The binder covers a patch of elongation factor Tu from Paenibacillaceae that is built mainly from strands and their neighbouring loops, where exposed backbone lies among charged and hydrophobic side chains. The binder is a nanobody of 125 residues. All structures and binding effects described here are predicted by computation, and none has been measured in a laboratory.

Target sequence: MFELEVKDVFKITGRGYVIAGEITESGAILRNGDTLVNKEDREQKIEVNSIEMLNYGSASRKLNHIGFLTDISDEAAKALVGKRLCKK

Starting nanobody: EVQLVESGGGLVEAGGSLRLSCVASGLTLSDYALAWFRQVPGQEREFVSHISKIFDFTYYADSVKGRFTISRDNAKNAMYLQMNELKPDDTAVYYCAAVSGYGGVADEPGGYAFWGQGTQVTVSS

Structure prediction before any mutation:
């Protein structure tokens, strides 16, 4: 099981939202094309469009941080901050 | 009073380097997503680079990727733009910008609440 807690969201014009989070369970690896589910709203699915589009500054980071692009509405993105997203 | 103050601009030959600084007062920059934009007279402000509020996640305009590096120093309440391999097309007034909320548009001027007054960069051929 993979799980992350969403810490920040921001939009890139023409590419969608970056969902930035802290990995809280790493039993599975997140990959491009995966679908995550909001633990508080099991009908809400979040598509992982691209992880490789986004890089961390290598000198400053814990390995448990991740960001990915997804195509969701402004309202949905803001509501994800503080939520946990998972895949089986 | 909130102020963002850019410095480090100037005249440089093509292929050269400059480092821009943006120092804040009235804001704690560690609570903000930060960006650099640039503007040529008669044109709209153009996105250059962004550093996220959390995890210092960076994003660059394609025209500067690989040549420019954004960074922040929270201890000095400052942000920087290291500009290498400068080209005449990089000539512009450079602005720093900041926003504290979530869900903002990182690469559009409308995504930012606070702005500096700008510093001129001129790249001669």
């Amino acid at each position: 099981m993979f799980e992350l807690e969403v810490k920040d969201v921001f939009k890139i014009t023409g590419r969608g939202y970056v969902i930035a989070g802290e990995i809280t369970e790493s039993g599975a690896i997140l990959r491009n094309g995966d679908t995550l589910v909001n633990k508080e709203d099991r009908e809400q699915k979040i598509e992982v469009n691209s992880i490789e589009m986004l890089n961390y500054g290598s000198a400053s980071r814990k390995l448990n941080h991740i960001g990915f692009l997804t195509d969701i509405s402004d309202e949905a993105a803001k509501a994800l901050v503080g939520k946990r997203l998972c895949k089986k | 009073e909130v102020q963002l103050v850019e410095s480090g601009g100037g005249l440089v030959e093509a292929g050269g380097s400059l480092r821009l600084s943006c120092v804040a007062s009235g804001l704690t920059l560690s609570d903000y997503a930060l960006a650099w934009f640039r503007q040529v007279p008669g044109q709209e402000r153009e996105f250059v680079s962004h550093i996220s509020k959390i995890f210092d996640f960076t994003y660059y305009a394609d025209s500067v990727k690989g040549r420019f590096t954004i960074s922040r120093d929270n201890a000095k309440n400052a942000m920087y733009l290291q500009m290498n391999e400068l080209k005449p097309d990089d000539t512009a007034v450079y602005y720093c910008a900041a926003v504290s909320g979530y869900g903002g548009v990182a690469d559009e001027p409308g995504g930012y609440a606070f702005w500096g007054q700008g510093t001129q960069v001129t790249v001669s051929s």

Numbering runs sequentially along each chain and follows no antibody scheme. At the start, the binder's CDR2 lies against target residues including K7, D8, F10 and H65, while its CDR3 hydrogen-bonds along the target from V9 to T13. Each candidate carries mutations in the binder and is compared with the template, the best design so far.

With F55->Y + Y102->W + G103->K applied, predicted binding is greatly reduced. In the template, F55 rests on target K7, A20, G21 and H65, Y102 touches target D8 and V81, and the G103 backbone bonds to target V9 and Y17. The candidate has no reliable pose. All three mutations add bulk, so crowding is plausible, but its source cannot be located.

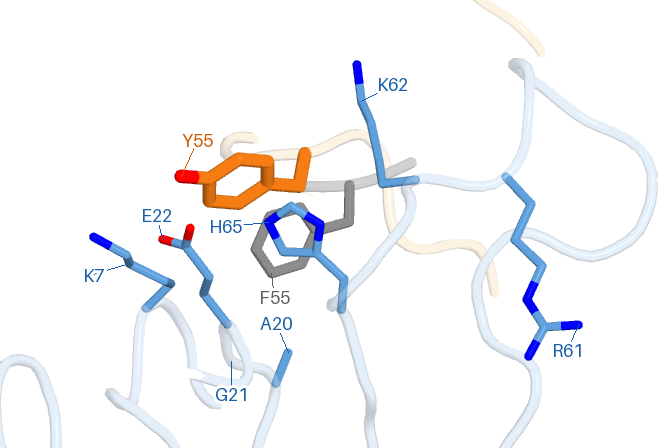
F55->Y beside target K7, A20, G21 and H65, with the old side chain gray, the new one orange and target residues blue. Each close-up shows one of several predicted models, with close polar atoms joined by dashes; the text follows the consensus of the predictions, so the two can differ.

The I54->K + D56->K + G103->F + E108->T candidate is modelled as a far worse binder than the template. Its placement is uncertain. The mutations put a lysine where I54 packs on target K7 and D8, remove the glutamate that bonds to target T13, and again replace G103, which may sit too close to the target to accept a large side chain.

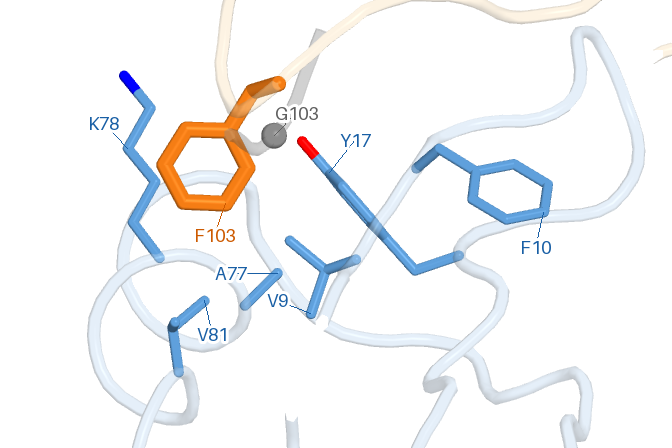
G103->F near target V9, F10, Y17 and V81.

Benchmarked against the template, F55->L + T58->Q ranks far higher for predicted binding, and becomes the new template. In CDR2, L55 keeps the phenylalanine's contacts with target K7, A20, G21 and H65 and adds a backbone hydrogen bond to target D8. The binder's S52 and the backbone of its K53 now bond to D8 too, while Y102 leaves it. The smaller leucine may let the loop settle around this carboxylate. Residue 58 only grazes the target before and after, though a contribution from it is not excluded.

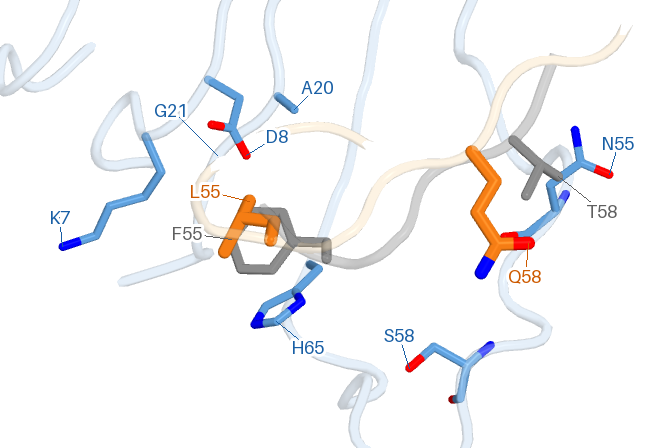
F55->L + T58->Q with target K7, D8, A20, G21, N55 and H65.

Given L55->Q + G104->Q, the candidate is expected to fall far short of the template. Q104 preserves the backbone bond to target K11, but Q55 makes no lasting contact, and the binder's S52 and K53 release target D8. A polar amide seems poorly suited to the leucine's site. A new bond from binder Y59 to target R15 does not compensate.

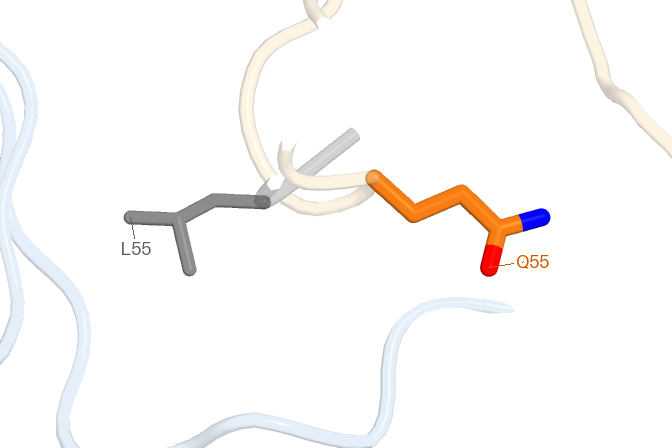
L55->Q, with the old binder laid onto the new pose and no target residue near enough to draw.

For L55->F + Y59->R + V105->H + D107->T, the prediction flags a large affinity loss. No dependable pose emerges. Besides restoring the bulkier ring at 55, the mutations replace residues that pack on target I12 and K11, and remove the aspartate that bonds to both the backbone and side chain of target T13. Any of these could matter.

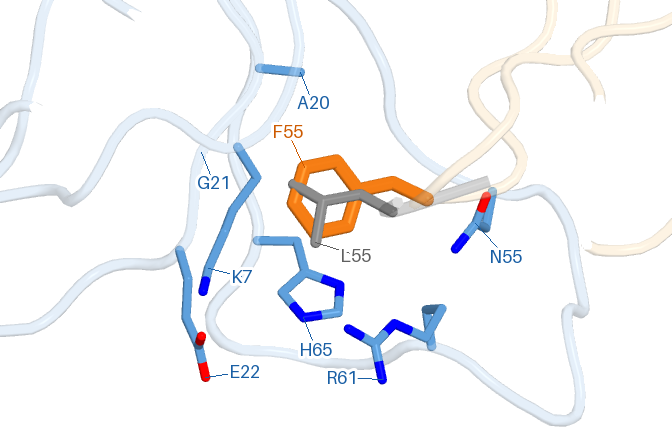
L55->F near target K7, A20, G21 and H65.

With D56->S + D107->G + E108->Y applied, binding is predicted to be much weaker, and the complex is again poorly defined. The binder's D56 only brushes the target, whereas its D107 and E108 both hydrogen-bond to target T13. Losing these acceptors at the end of the strand is the likelier explanation.

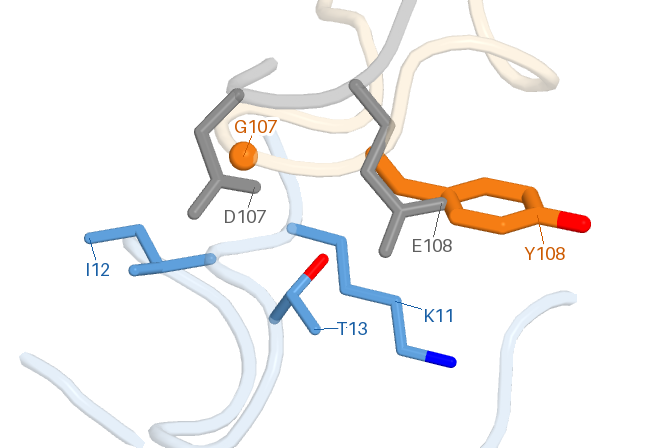
D107->G + E108->Y near target K11, I12 and T13.

The L55->P + D56->G + F57->Y + G104->T candidate is a worse binder than the template in the prediction. Y57 gains hydrogen bonds to target H65 and the G21 backbone but leaves target F10, and T104 keeps the bond to target K11. P55 touches only target H65 and, lacking an amide hydrogen, cannot donate to target D8. The binder's S52 and I54 lose their D8 bonds as well, which may outweigh the tyrosine's gains.

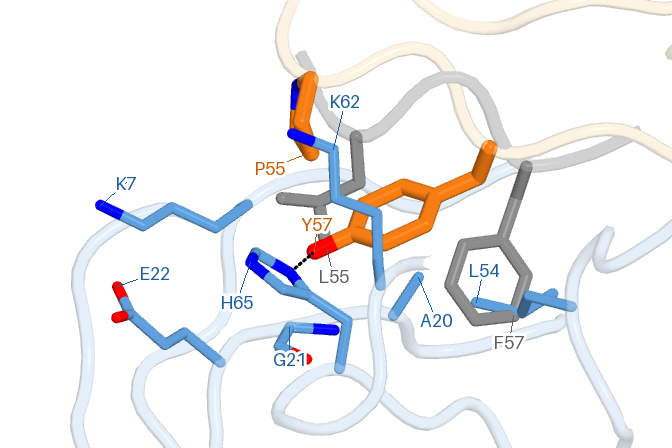
F57->Y + L55->P among target K7, A20, G21, L54 and H65.

Set against the template, I54->V + F57->V + Y59->L + G104->T ranks higher for predicted binding and is carried forward. V54 and T104 keep their predecessors' contacts. Where F57 reaches target F10, A20, I66 and G67, V57 packs on target F10, L54 and Y56, and L59 adds target F10 to its contact with I12. The binder's Q58 gains a backbone-to-backbone bond with target N55. Compact aliphatic side chains appear to fit around the F10 ring and let the main chains approach, although no single mutation can be credited.

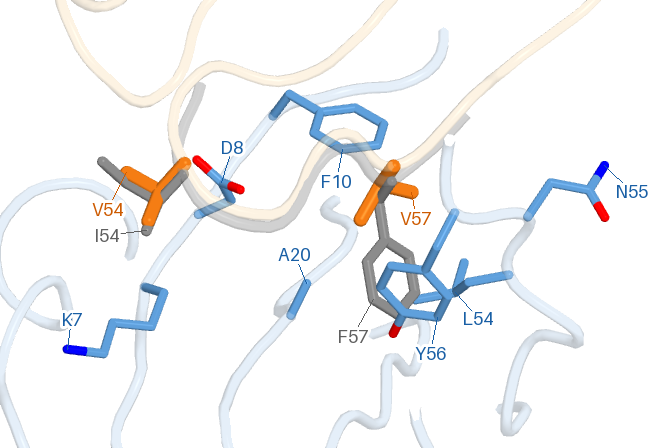
F57->V + I54->V with target K7, D8, F10, L54, N55 and Y56.

Given Q58->Y + V105->G, the candidate is expected to bind less well than the template. Y58 lies on target Y56 and G57 but gives up the backbone bond to target N55. G105 scarcely reaches target K11, on which the valine packs, and binder G103 loses its bond to target V9. Aromatic contact may be a poor exchange for backbone pairing, and the extra glycine could loosen CDR3.

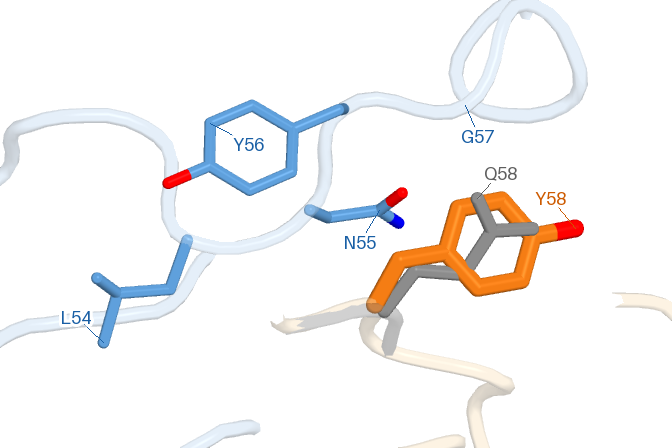
Q58->Y beside target L54, N55, Y56 and G57.

The computed flag on K53->L + L55->I + V57->L + T104->S is a possible affinity loss. L57 and S104 retain the existing contacts, and I55 retains all but target Y56. However, L53 lacks the lysine's backbone bond to target D8, and binder Q58 no longer pairs with target N55. Even modest changes in shape seem able to shift the CDR2 backbone.

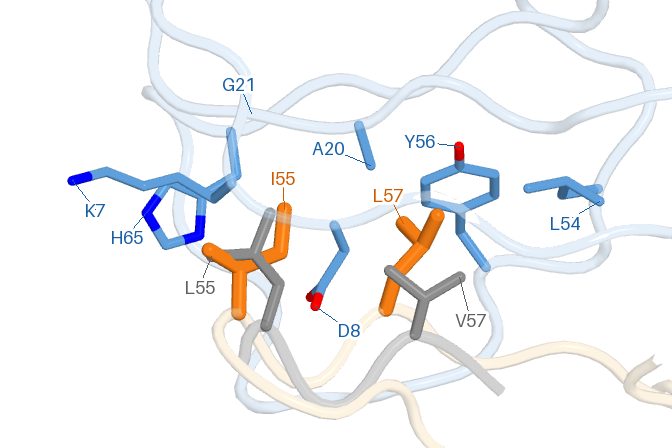
L55->I + V57->L with target K7, D8, A20, G21, L54, Y56 and H65.

With V54->I + V57->F + Q58->T + L59->Y applied, modelled binding is sharply reduced. These reversions to the starting residues leave the contacts of 54 unchanged, but F57 turns from target L54 and Y56 toward A20, H65, I66 and G67. Y59 trades target F10 for M53 and a bond to R15, and T58 keeps a hydrogen bond to target N55 without packing on it. Despite the added contacts, the result supports small aliphatic residues around target F10.

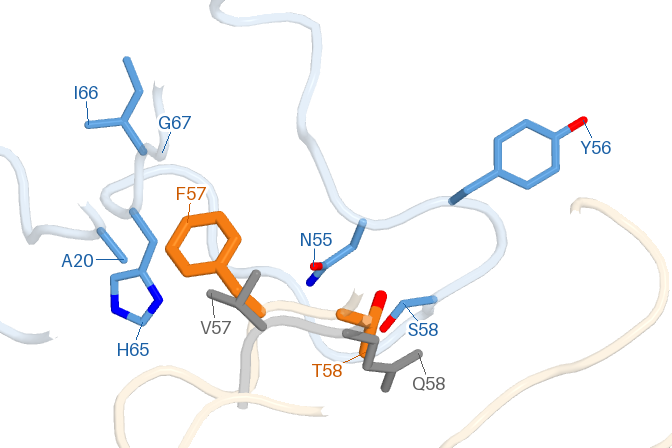
V57->F + Q58->T near target A20, N55, Y56, H65, I66 and G67.

Toward this target, S52->Y + D107->Y is predicted to be a much poorer binder than the template. No trustworthy pose is found. Both mutations substitute a large ring for a short hydrogen-bonding side chain, the serine at target D8 and the aspartate at target T13, so both polar anchors are probably disturbed.

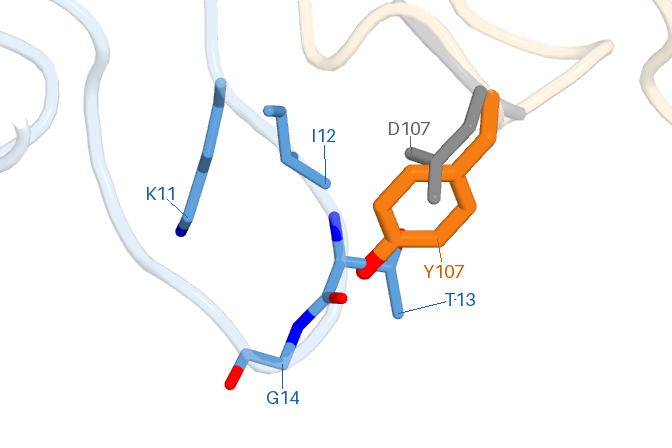
D107->Y near target K11, I12, T13 and G14, with the candidate laid onto the earlier design's pose.

Compared with the template, S52->N + D56->N + Y102->I ranks far lower for predicted binding. I102 keeps target V81 and adds K78, and residue 56 remains peripheral. N52 still bonds to target D8, yet the backbones of binder K53, V54 and L55 all let go of it. The longer asparagine may hold the carboxylate away from the loop, though the neutralized D56 could also alter the turn.

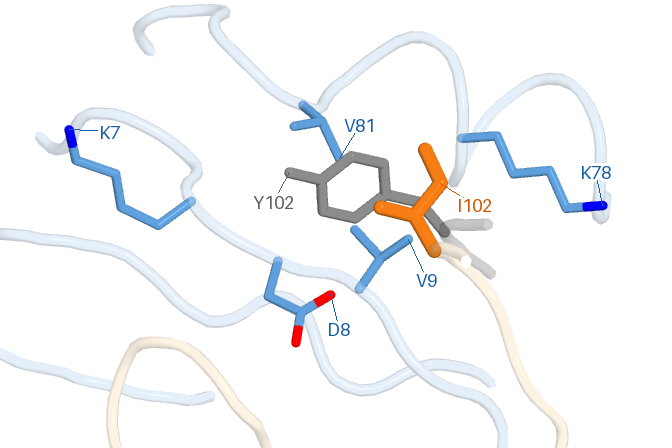
Y102->I near target D8, V9, K78 and V81.

Given L55->D + V57->Q + A106->M, binding is expected to fall well below that of the template, and the pose is unresolved. The CDR2 mutations bring charge and polarity to hydrophobic contacts, with D55 close to the acidic target D8. Methionine may also be too large where A106 packs on target F10 and pairs with the target K11 backbone.

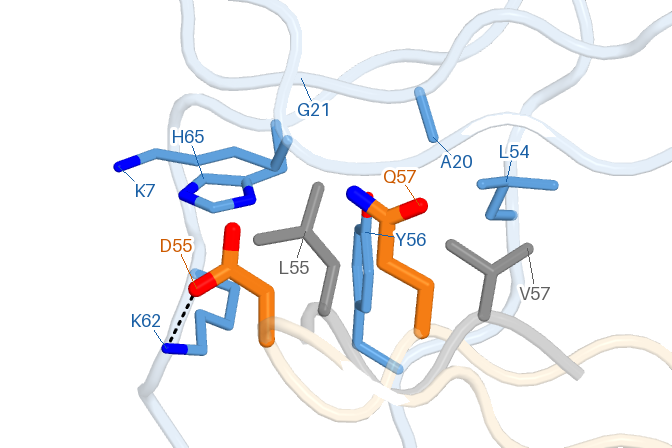
L55->D + V57->Q near target K7, A20, G21, L54, Y56 and H65.

For K53->Y + T104->A, the prediction points to a loss of affinity. A104 still bonds to the target K11 backbone, but binder G103 loses its bond to target Y17. Like leucine before it, tyrosine at 53 forfeits the backbone bond to target D8. Lysine may help by maintaining the loop's shape or by offering positive charge near that aspartate.

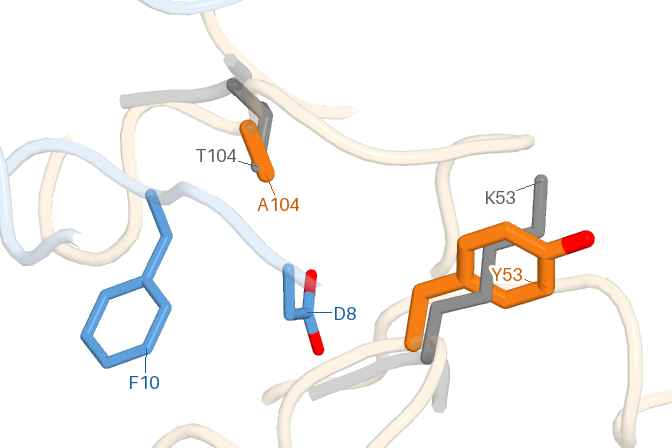
T104->A + K53->Y with target D8 and F10.

With D31->N + V105->S + G110->S applied, predicted binding is enhanced, and this candidate replaces the template. Residue 31 in CDR1 and residue 110 in CDR3 have no persistent target contact before or after, and S105 largely gives up the valine's packing on target K11. Binder Y102 gains contact with target V9, while G103 loses its bond to it. The contacts do not explain the gain.

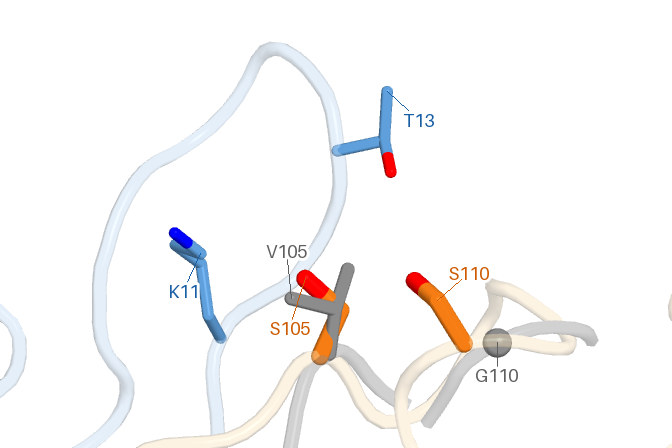
V105->S + G110->S near target K11 and T13.

That design is the best overall, with a confidently modelled interface and far better predicted binding than the start. It carries D31->N + I54->V + F55->L + F57->V + T58->Q + Y59->L + G104->T + V105->S + G110->S.

Final nanobody: EVQLVESGGGLVEAGGSLRLSCVASGLTLSNYALAWFRQVPGQEREFVSHISKVLDVQLYADSVKGRFTISRDNAKNAMYLQMNELKPDDTAVYYCAAVSGYGTSADEPSGYAFWGQGTQVTVSS

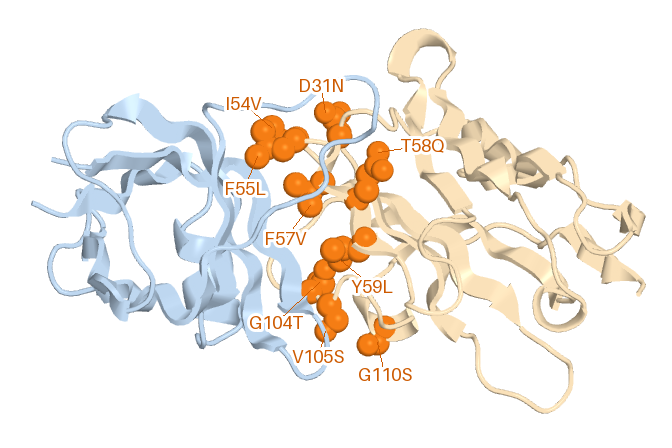
The whole final complex, with the target pale blue, the binder pale orange and side chains that differ from the start as orange spheres.

The predictions favor a CDR2 that wraps target D8 in hydrogen bonds from a small serine at 52 and the backbone of K53, V54 and L55. They favor leucine at 55 against target A20, G21 and H65, compact aliphatic residues at 57 and 59 around target F10, and glutamine at 58 with its backbone paired to target N55. In CDR3, they favor keeping G103 near target Y17, the backbone bonds of T104 and A106 to target K11, and the acidic D107 and E108 at target T13, whereas hydrophobic packing from 105 appears dispensable.

Because mutations always come in groups, each of these preferences is an inference. On that footing, the predictions advise against polar residues or proline at 55, aromatic bulk at 55, 57 and 59, larger side chains at 52 and 103, hydrophobic replacements for K53, and removal of D107. Extra side-chain contacts appear to be of little use when they cost the backbone bonds to target D8 or N55.